# Nanobody design against a Dyadobacter ferredoxin subunit

The target was a Dyadobacter ferredoxin subunit of nitrite reductase or a ring-hydroxylating dioxygenase.

Target sequence: MKRLFYIPLFLIIAFACSEDKDAVQADSFIPNSDTKWLLTETEQTVNGKKVWTTVNTLQPEYIIFRYDGVILNGDGKANCCSPKSLLINNKNFEIKPQAEISYSADCAGVFCAPCPVWDVEMNGNEMIIAQCQNPRNKYIRQ

Starting nanobody, numbered sequentially along the chain: DVQLQASGGGSVQAGGSLRLSCVASQNIFRLRTMGWYRQVPGSQRERVALINIDGTDYAGSVEGRFTISRDNAKNSIYLQMNNLKPEDSAVYYCRAYRSSFYWGQGTQVTVSS

Folding the sequences together gives this model.
Amino acid sequence: MKRLFYIPLFLIIAFACSEDKDAVQADSFIPNSDTKWLLTETEQTVNGKKVWTTVNTLQPEYIIFRYDGVILNGDGKANCCSPKSLLINNKNFEIKPQAEISYSADCAGVFCAPCPVWDVEMNGNEMIIAQCQNPRNKYIRQ
Amino acid sequence: DVQLQASGGGSVQAGGSLRLSCVASQNIFRLRTMGWYRQVPGSQRERVALINIDGTDYAGSVEGRFTISRDNAKNSIYLQMNNLKPEDSAVYYCRAYRSSFYWGQGTQVTVSS
Repeated sequence: MKRLFYIPLFLIIAFACSEDKDAVQADSFIPNSDTKWLLTETEQTVNGKKVWTTVNTLQPEYIIFRYDGVILNGDGKANCCSPKSLLINNKNFEIKPQAEISYSADCAGVFCAPCPVWDVEMNGNEMIIAQCQNPRNKYIRQ
Repeated sequence: DVQLQASGGGSVQAGGSLRLSCVASQNIFRLRTMGWYRQVPGSQRERVALINIDGTDYAGSVEGRFTISRDNAKNSIYLQMNNLKPEDSAVYYCRAYRSSFYWGQGTQVTVSS
């Protein structure tokens, strides 16, 4: 039996390993995946001027970007009101889940306003998220 | 702290009106959703009225009688309850959602026949 059959299979396996490795690296292309981001400020309008107001909560509020762009809250469950894509420093990232998404049961009946794109500015240890017409939120890397 | 403080409950005759208020101690008010839920003993909390940046949503049992509104300057939502019925008697809770769910303490509404 000719080894020609093994050569195509070996090449397919090698390409699959290389492309899977590249696909896995592409799946980690969202900047700062798995970083825990603490919500510290929200933007408000006071007397016609935009100002940052400190957030004080009894429990810290976190967000985490999973490598595939799924947005997780501090408890590891997905945000109830996720967008279709993230615009991170002017680079578009479509959220295509590649692993199971776990939602809080309380997400059922959440009245989300449609916001298909979140605008994300990451700069060092600081992140600012604009969710359409909602006030901007400022986060600090943990 | 994020604190939701609900007020305005009380006793009223059937056909009467009440206005509930919920003040957020932080400006979480303009996030994803806020709203009102109610609970009678032995039952699960049920949706009453929700509000977001785009609009409002009502349970069918209260539509046309209840109106949710907000005041961004006061970080408050309100529930105007008109034509109250004994079936509306419950503990009313306000709720906010951002990355976590926040619940206010309940305010009792009692509607007598």

All structures and binding effects described here were computed, not observed in experiments.

## CDR1 and CDR3 near target Gln131 and Glu61

The first mutant changed the binder's CDR1 arginine 32 to asparagine, and the modelled interaction got stronger. Arg32 had hydrogen-bonded to target Gln131, whereas Asn32 only grazed Phe111, Gln131 and Asn134. Binder Asp54 also lost its packing against target Ala113, so the contacts did not explain the gain. The edit was carried forward.

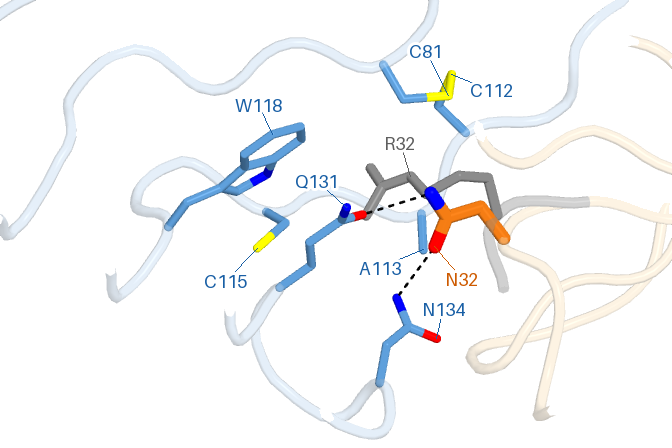
Arginine 32 to asparagine near target Ala113, Gln131 and Asn134, with the old side chain gray, the new one orange and target residues blue. Dashes in these pictures mark polar contacts in a single prediction; only those that persist from model to model count as bonds in the text.

Changing serine 100 to arginine in CDR3 was computed to be favorable. Serine had hardly reached target Glu61, while arginine lay against Glu61 and Gln59 and hydrogen-bonded to Gln59. A long, positive side chain plausibly suited this polar, acidic patch, and Arg100 was kept.

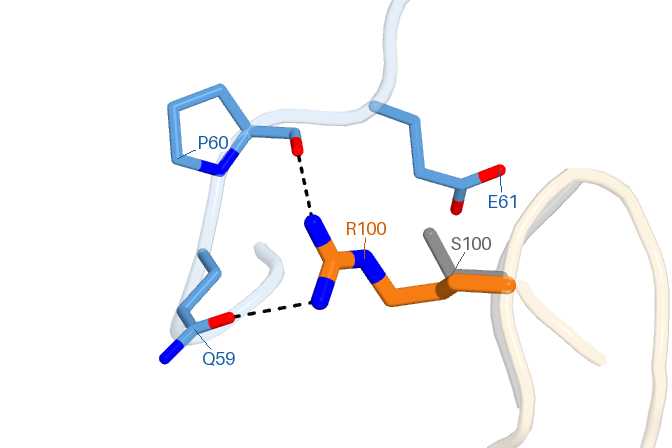
Serine 100 to arginine beside target Gln59, Pro60 and Glu61.

The next mutant combined phenylalanine 29 to leucine and leucine 31 to phenylalanine in CDR1 with serine 99 to asparagine in CDR3, and the modelled interaction strengthened. Phe29 had made no lasting contact, but Leu29 rested on target Pro135 and formed a backbone hydrogen bond to Asn134. Position 31 remained peripheral.

Ser99 had hydrogen-bonded to target Glu61. Asn99, whose amide can both donate and accept, bonded to Glu61, Asn79 and Tyr139, packed against Ile63 and reached Asn73 through its backbone. Binder Arg30 also gained a salt bridge to Glu61. No edit could be credited alone, and all three entered the best design so far.

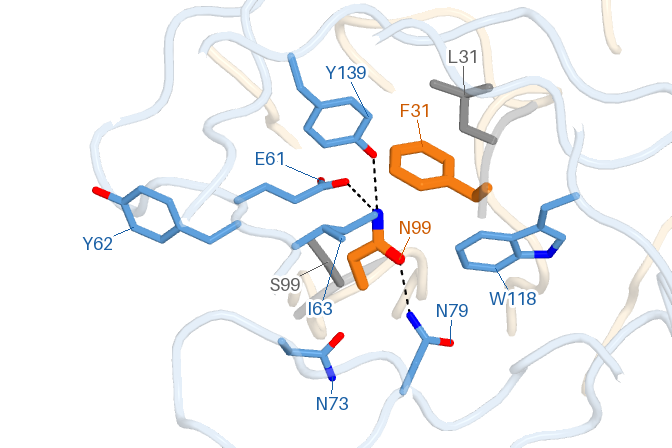
Serine 99 to asparagine and leucine 31 to phenylalanine, with target Glu61, Ile63, Asn73, Asn79 and Tyr139.

With CDR1 arginine 30 changed to isoleucine, the modelled interaction was essentially unchanged. Isoleucine preserved the packing against target Thr42 but could not form the salt bridge to Glu61, suggesting that this charge pair was dispensable. Arg30 stayed.

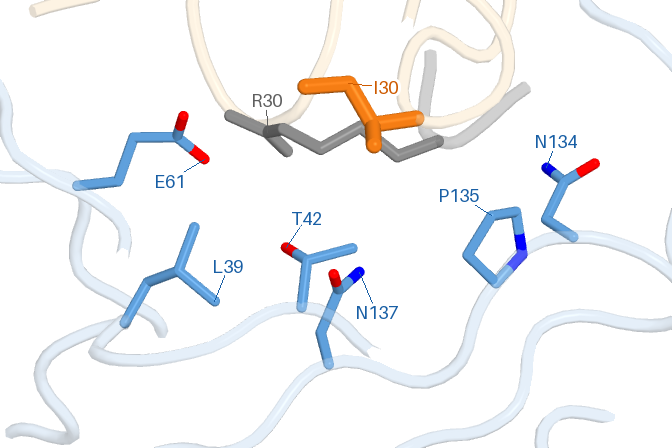
Arginine 30 to isoleucine near target Thr42, Glu61 and Pro135.

## CDR2 around target Phe111, with CDR1 and CDR3 positions

Glycine 55 to serine and threonine 56 to serine in CDR2, together with asparagine 99 to serine, were computed to be unfavorable. Both CDR2 positions only brushed target Phe111 before and after. Ser99 retained the backbone bond to target Asn73 but lost the bonds to Glu61, Asn79 and Tyr139. That loss was a plausible cause, though it was not isolated, and the mutant was dropped.

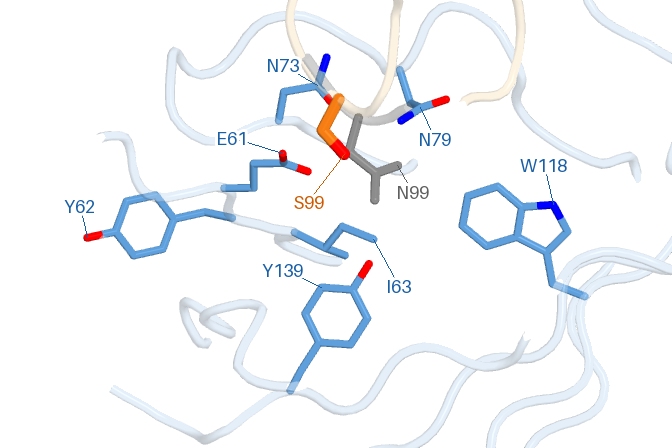
Asparagine 99 to serine among target Glu61, Asn73, Asn79 and Tyr139.

Combining arginine 30 to isoleucine, glycine 55 to serine and threonine 56 to serine left the modelled interaction about level. Ile30 lay on target Pro135, giving up arginine's contacts with Thr42 and Glu61, and the serines stayed at the fringe of Phe111. The mutant was not adopted, but its tolerance of both serines added to the suspicion that Asn99 mattered.

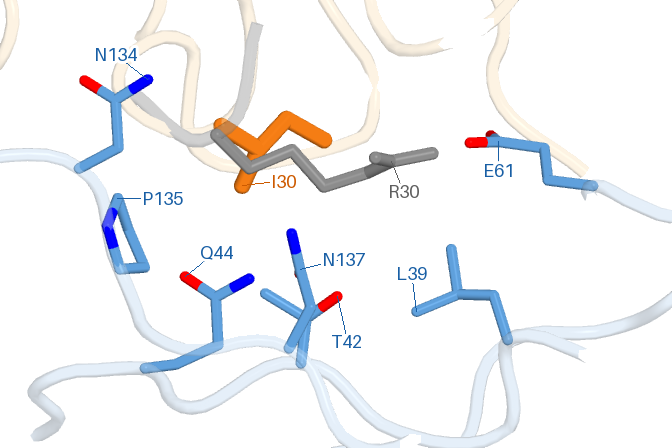
Arginine 30 to isoleucine with target Thr42, Gln44, Glu61 and Pro135.

On its own, threonine 56 to serine was computed to be neutral. Neither side chain did more than skim target Phe111, so the missing methyl group probably had little to contribute. Thr56 was retained.

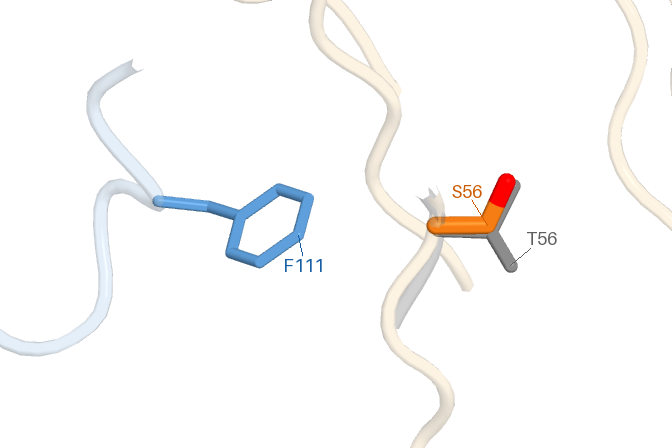
Threonine 56 to serine near target Phe111.

A mutant with leucine 50 to proline in CDR2, plus tyrosine 97 to serine and arginine 98 to lysine in CDR3, weakened the modelled interaction. Pro50 still met target Phe111. Tyr97 had covered target Cys80, Cys81 and Val110 and hydrogen-bonded to Asn73 and the Cys80 backbone, whereas the small serine held no stable contact. Lys98 traded target Gln131 for Leu39 and Asn137. Losing the tyrosine was a likely but unproven cause, and none of the edits was kept.

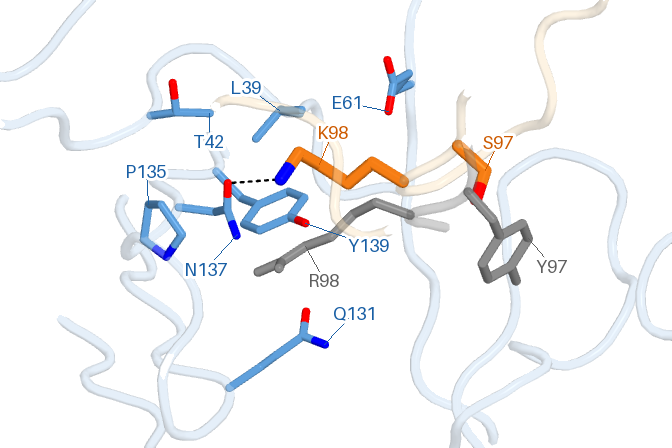
Arginine 98 to lysine and tyrosine 97 to serine, with target Leu39, Gln131 and Asn137.

Glycine 55 to serine alone was computed to be unfavorable. Serine sat more closely against target Phe111, but binder Asn32 lost its packing on Cys112 and its bond to the Ala113 backbone. Glycine's flexibility may have helped seat the loops, although the same serine had been tolerated alongside Ile30 and Ser56. Gly55 stayed, and the earlier loss with Ser99 could not be assigned to position 99 alone.

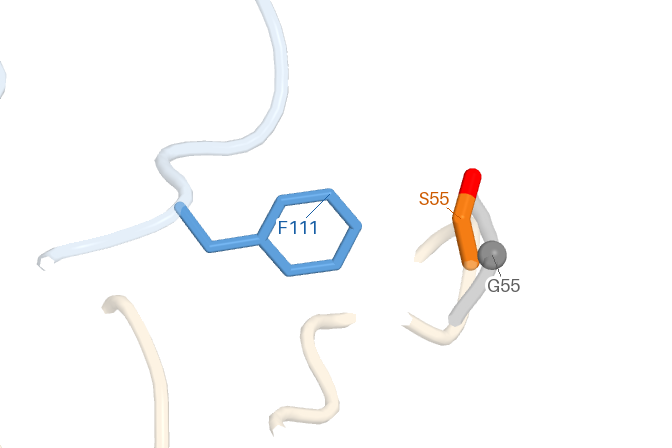
Glycine 55 to serine beside target Phe111.

Changing CDR2 aspartate 57 to asparagine made no appreciable difference to the modelled interaction. These similarly shaped residues both leaned on target Phe111, suggesting that the charge was unimportant. Asp57 remained.

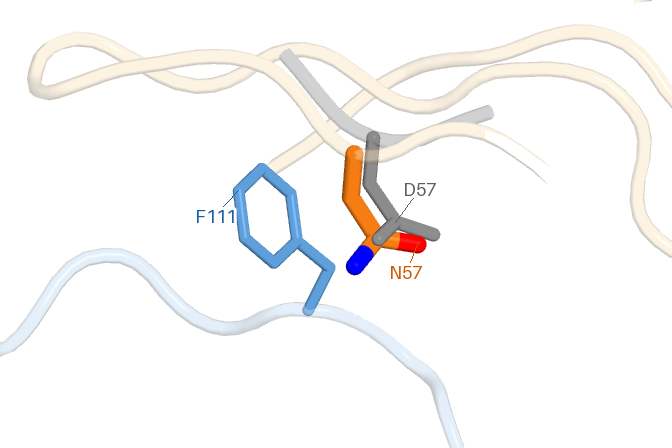
Aspartate 57 to asparagine against target Phe111.

The mutant carrying asparagine 32 to tyrosine, leucine 50 to lysine and CDR3 tyrosine 102 to alanine had a much weaker modelled interaction. It could not be placed reliably on the target and was discarded. In the best design so far, Asn32 nestled against target Cys81, Cys112 and Ala113, Leu50 met Phe111, and Tyr102 hydrogen-bonded to Glu61. Crowding at 32, a charge beside the aromatic ring or the missing hydroxyl could each have contributed.

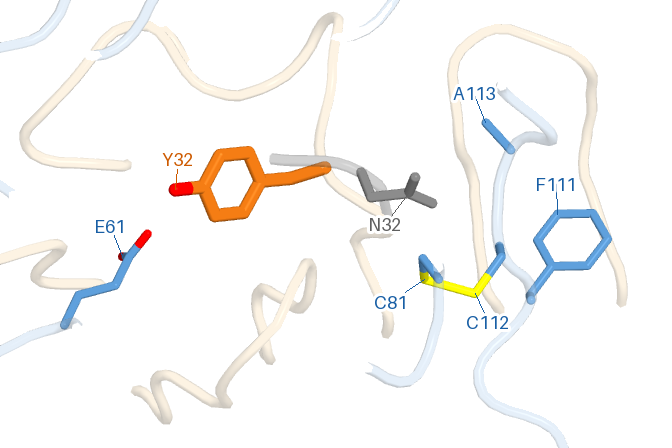
Asparagine 32 to tyrosine, laid onto the earlier design's pose, with target Cys81, Cys112 and Ala113.

When CDR2 aspartate 54 became glutamine, the modelled interaction held steady. Aspartate had only grazed target Ala113 and Pro114. The longer glutamine packed against Ala113, but binder Asn32 lost its own packing there, perhaps cancelling any benefit. The edit was not kept.

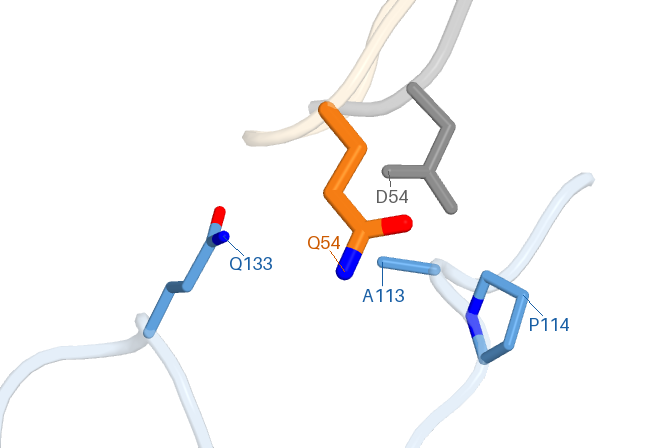
Aspartate 54 to glutamine near target Ala113, Pro114 and Gln133.

## Across the site, from target Gln44 to Phe111 and Gln131

Arginine 98 to glutamine in CDR3 was computed to be strongly unfavorable. Arginine had packed against and hydrogen-bonded to target Gln131. Glutamine engaged Asn134 instead, and the binder shifted, losing the bonds from its Asp1 to target Asn56 and Leu58. Arginine's reach or charge may have held the orientation, and it was retained.

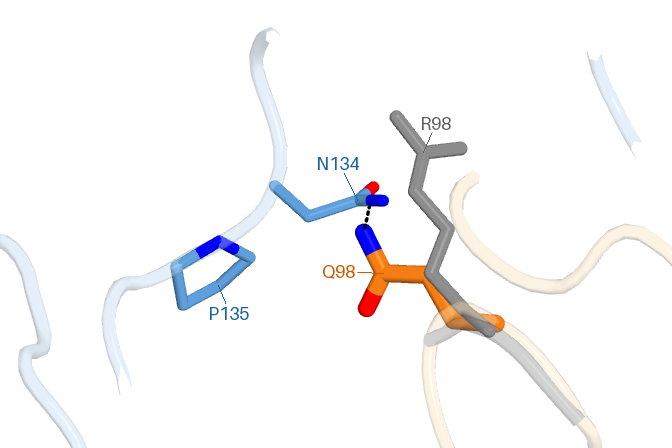
Arginine 98 to glutamine near target Asn134 and Pro135, with the old binder laid onto the new pose.

For CDR1 asparagine 27 to glutamate, the computed effect was negligible. Both residues lay against target Gln44, so this contact seemed indifferent to the added length and charge. Asn27 stayed.

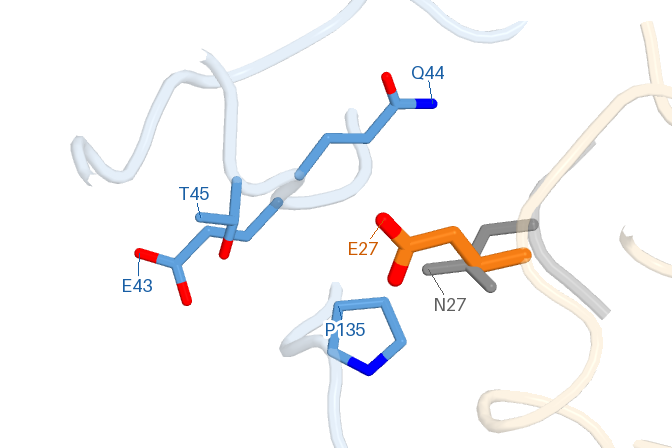
Asparagine 27 to glutamate beside target Glu43, Gln44 and Thr45.

Changing CDR2 asparagine 52 to phenylalanine sharply weakened the modelled interaction. Asn52 had hydrogen-bonded to the backbone of target Phe111 and Cys112 while packing against Phe111 and Ala113. The mutant had no dependable binding position, probably because the ring could not make those bonds and needed more room. It was set aside.

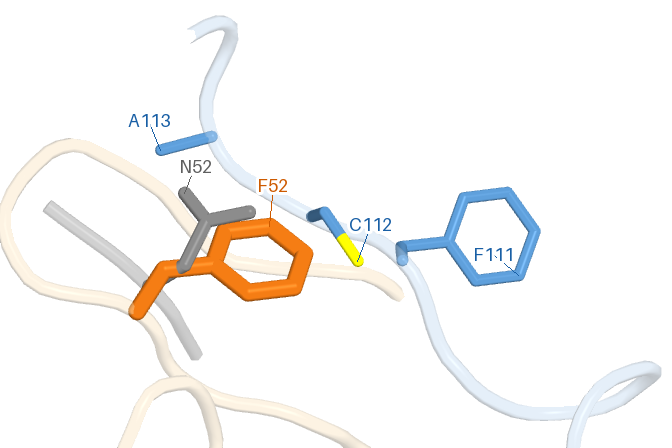
Asparagine 52 to phenylalanine at target Phe111, Cys112 and Ala113.

Leucine 50 to phenylalanine, threonine 56 to leucine and tyrosine 97 to arginine were together computed to be highly unfavorable. No convincing complex emerged, and the mutant was dropped. Arginine may have been a poor substitute for tyrosine's ring on target Cys80, Cys81 and Val110, and Phe50 may have crowded Phe111. Position 56 had been peripheral, but the effects could not be separated.

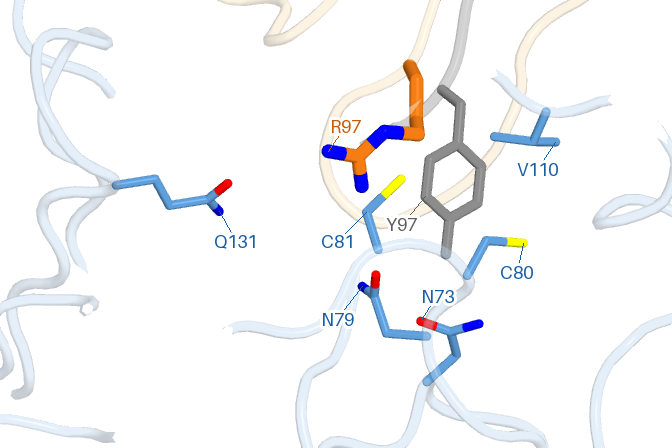
Tyrosine 97 to arginine with target Asn73, Cys80, Cys81 and Val110.

With arginine 98 changed to leucine, the modelled interaction got far weaker. The hydrogen bond to target Gln131 vanished, and leucine rested on Asn134 in a different binding arrangement. Like glutamine, leucine is shorter and uncharged, which supported the inference that this position needed arginine's length or charge. Arg98 was kept.

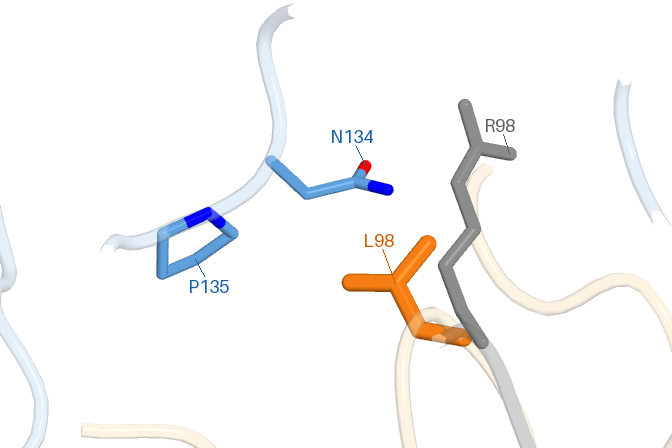
Arginine 98 to leucine near target Asn134 and Pro135, with the old binder laid onto the new pose.

Threonine 56 to isoleucine left the modelled interaction much as it was. Like threonine and serine, isoleucine scarcely reached target Phe111, so its extra hydrophobicity apparently went unused. It was not adopted.

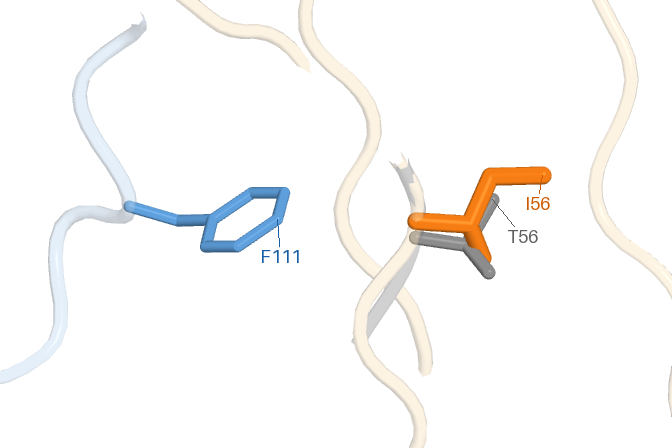
Threonine 56 to isoleucine near target Phe111.

## The interface as a whole

The best design overall carried arginine 32 to asparagine, serine 100 to arginine, phenylalanine 29 to leucine, leucine 31 to phenylalanine and serine 99 to asparagine. Its modelled interaction was far stronger than that of the starting nanobody, and its interface was predicted with confidence.

Final sequence: DVQLQASGGGSVQAGGSLRLSCVASQNILRFNTMGWYRQVPGSQRERVALINIDGTDYAGSVEGRFTISRDNAKNSIYLQMNNLKPEDSAVYYCRAYRNRFYWGQGTQVTVSS

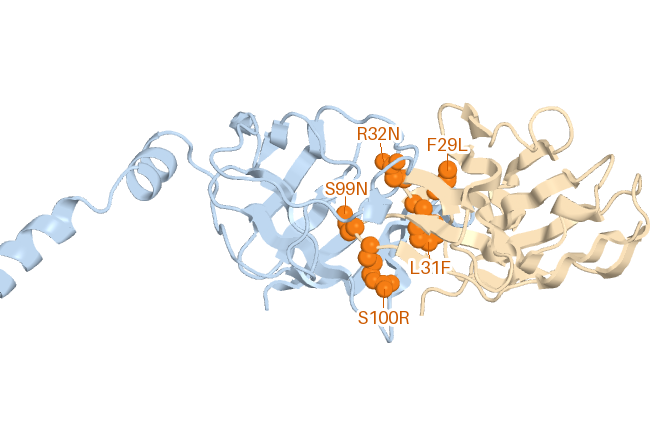
The final complex, with the target pale blue, the binder pale orange and side chains that differ from the start as orange spheres.

Along the target loop from Val110 to Ala113, the predictions favored compact polar binder residues that bond to its backbone: Asn52, Asn32 and Thr33, the last never varied. In CDR3 they favored Arg98 reaching target Gln131 and Arg100 beside Gln59 and Glu61. Evidence from combined edits also supported Leu50 on target Phe111, aromatic Tyr97 over Cys80 and Cys81, and an amide at 99 linking Glu61, Asn79 and Tyr139.

Binder positions 27, 30, 54, 56 and 57 tolerated the substitutions tried without a predicted gain. The predictions argued against a bulky ring at 52, shorter uncharged residues at 98 and, less consistently, serine in place of Gly55.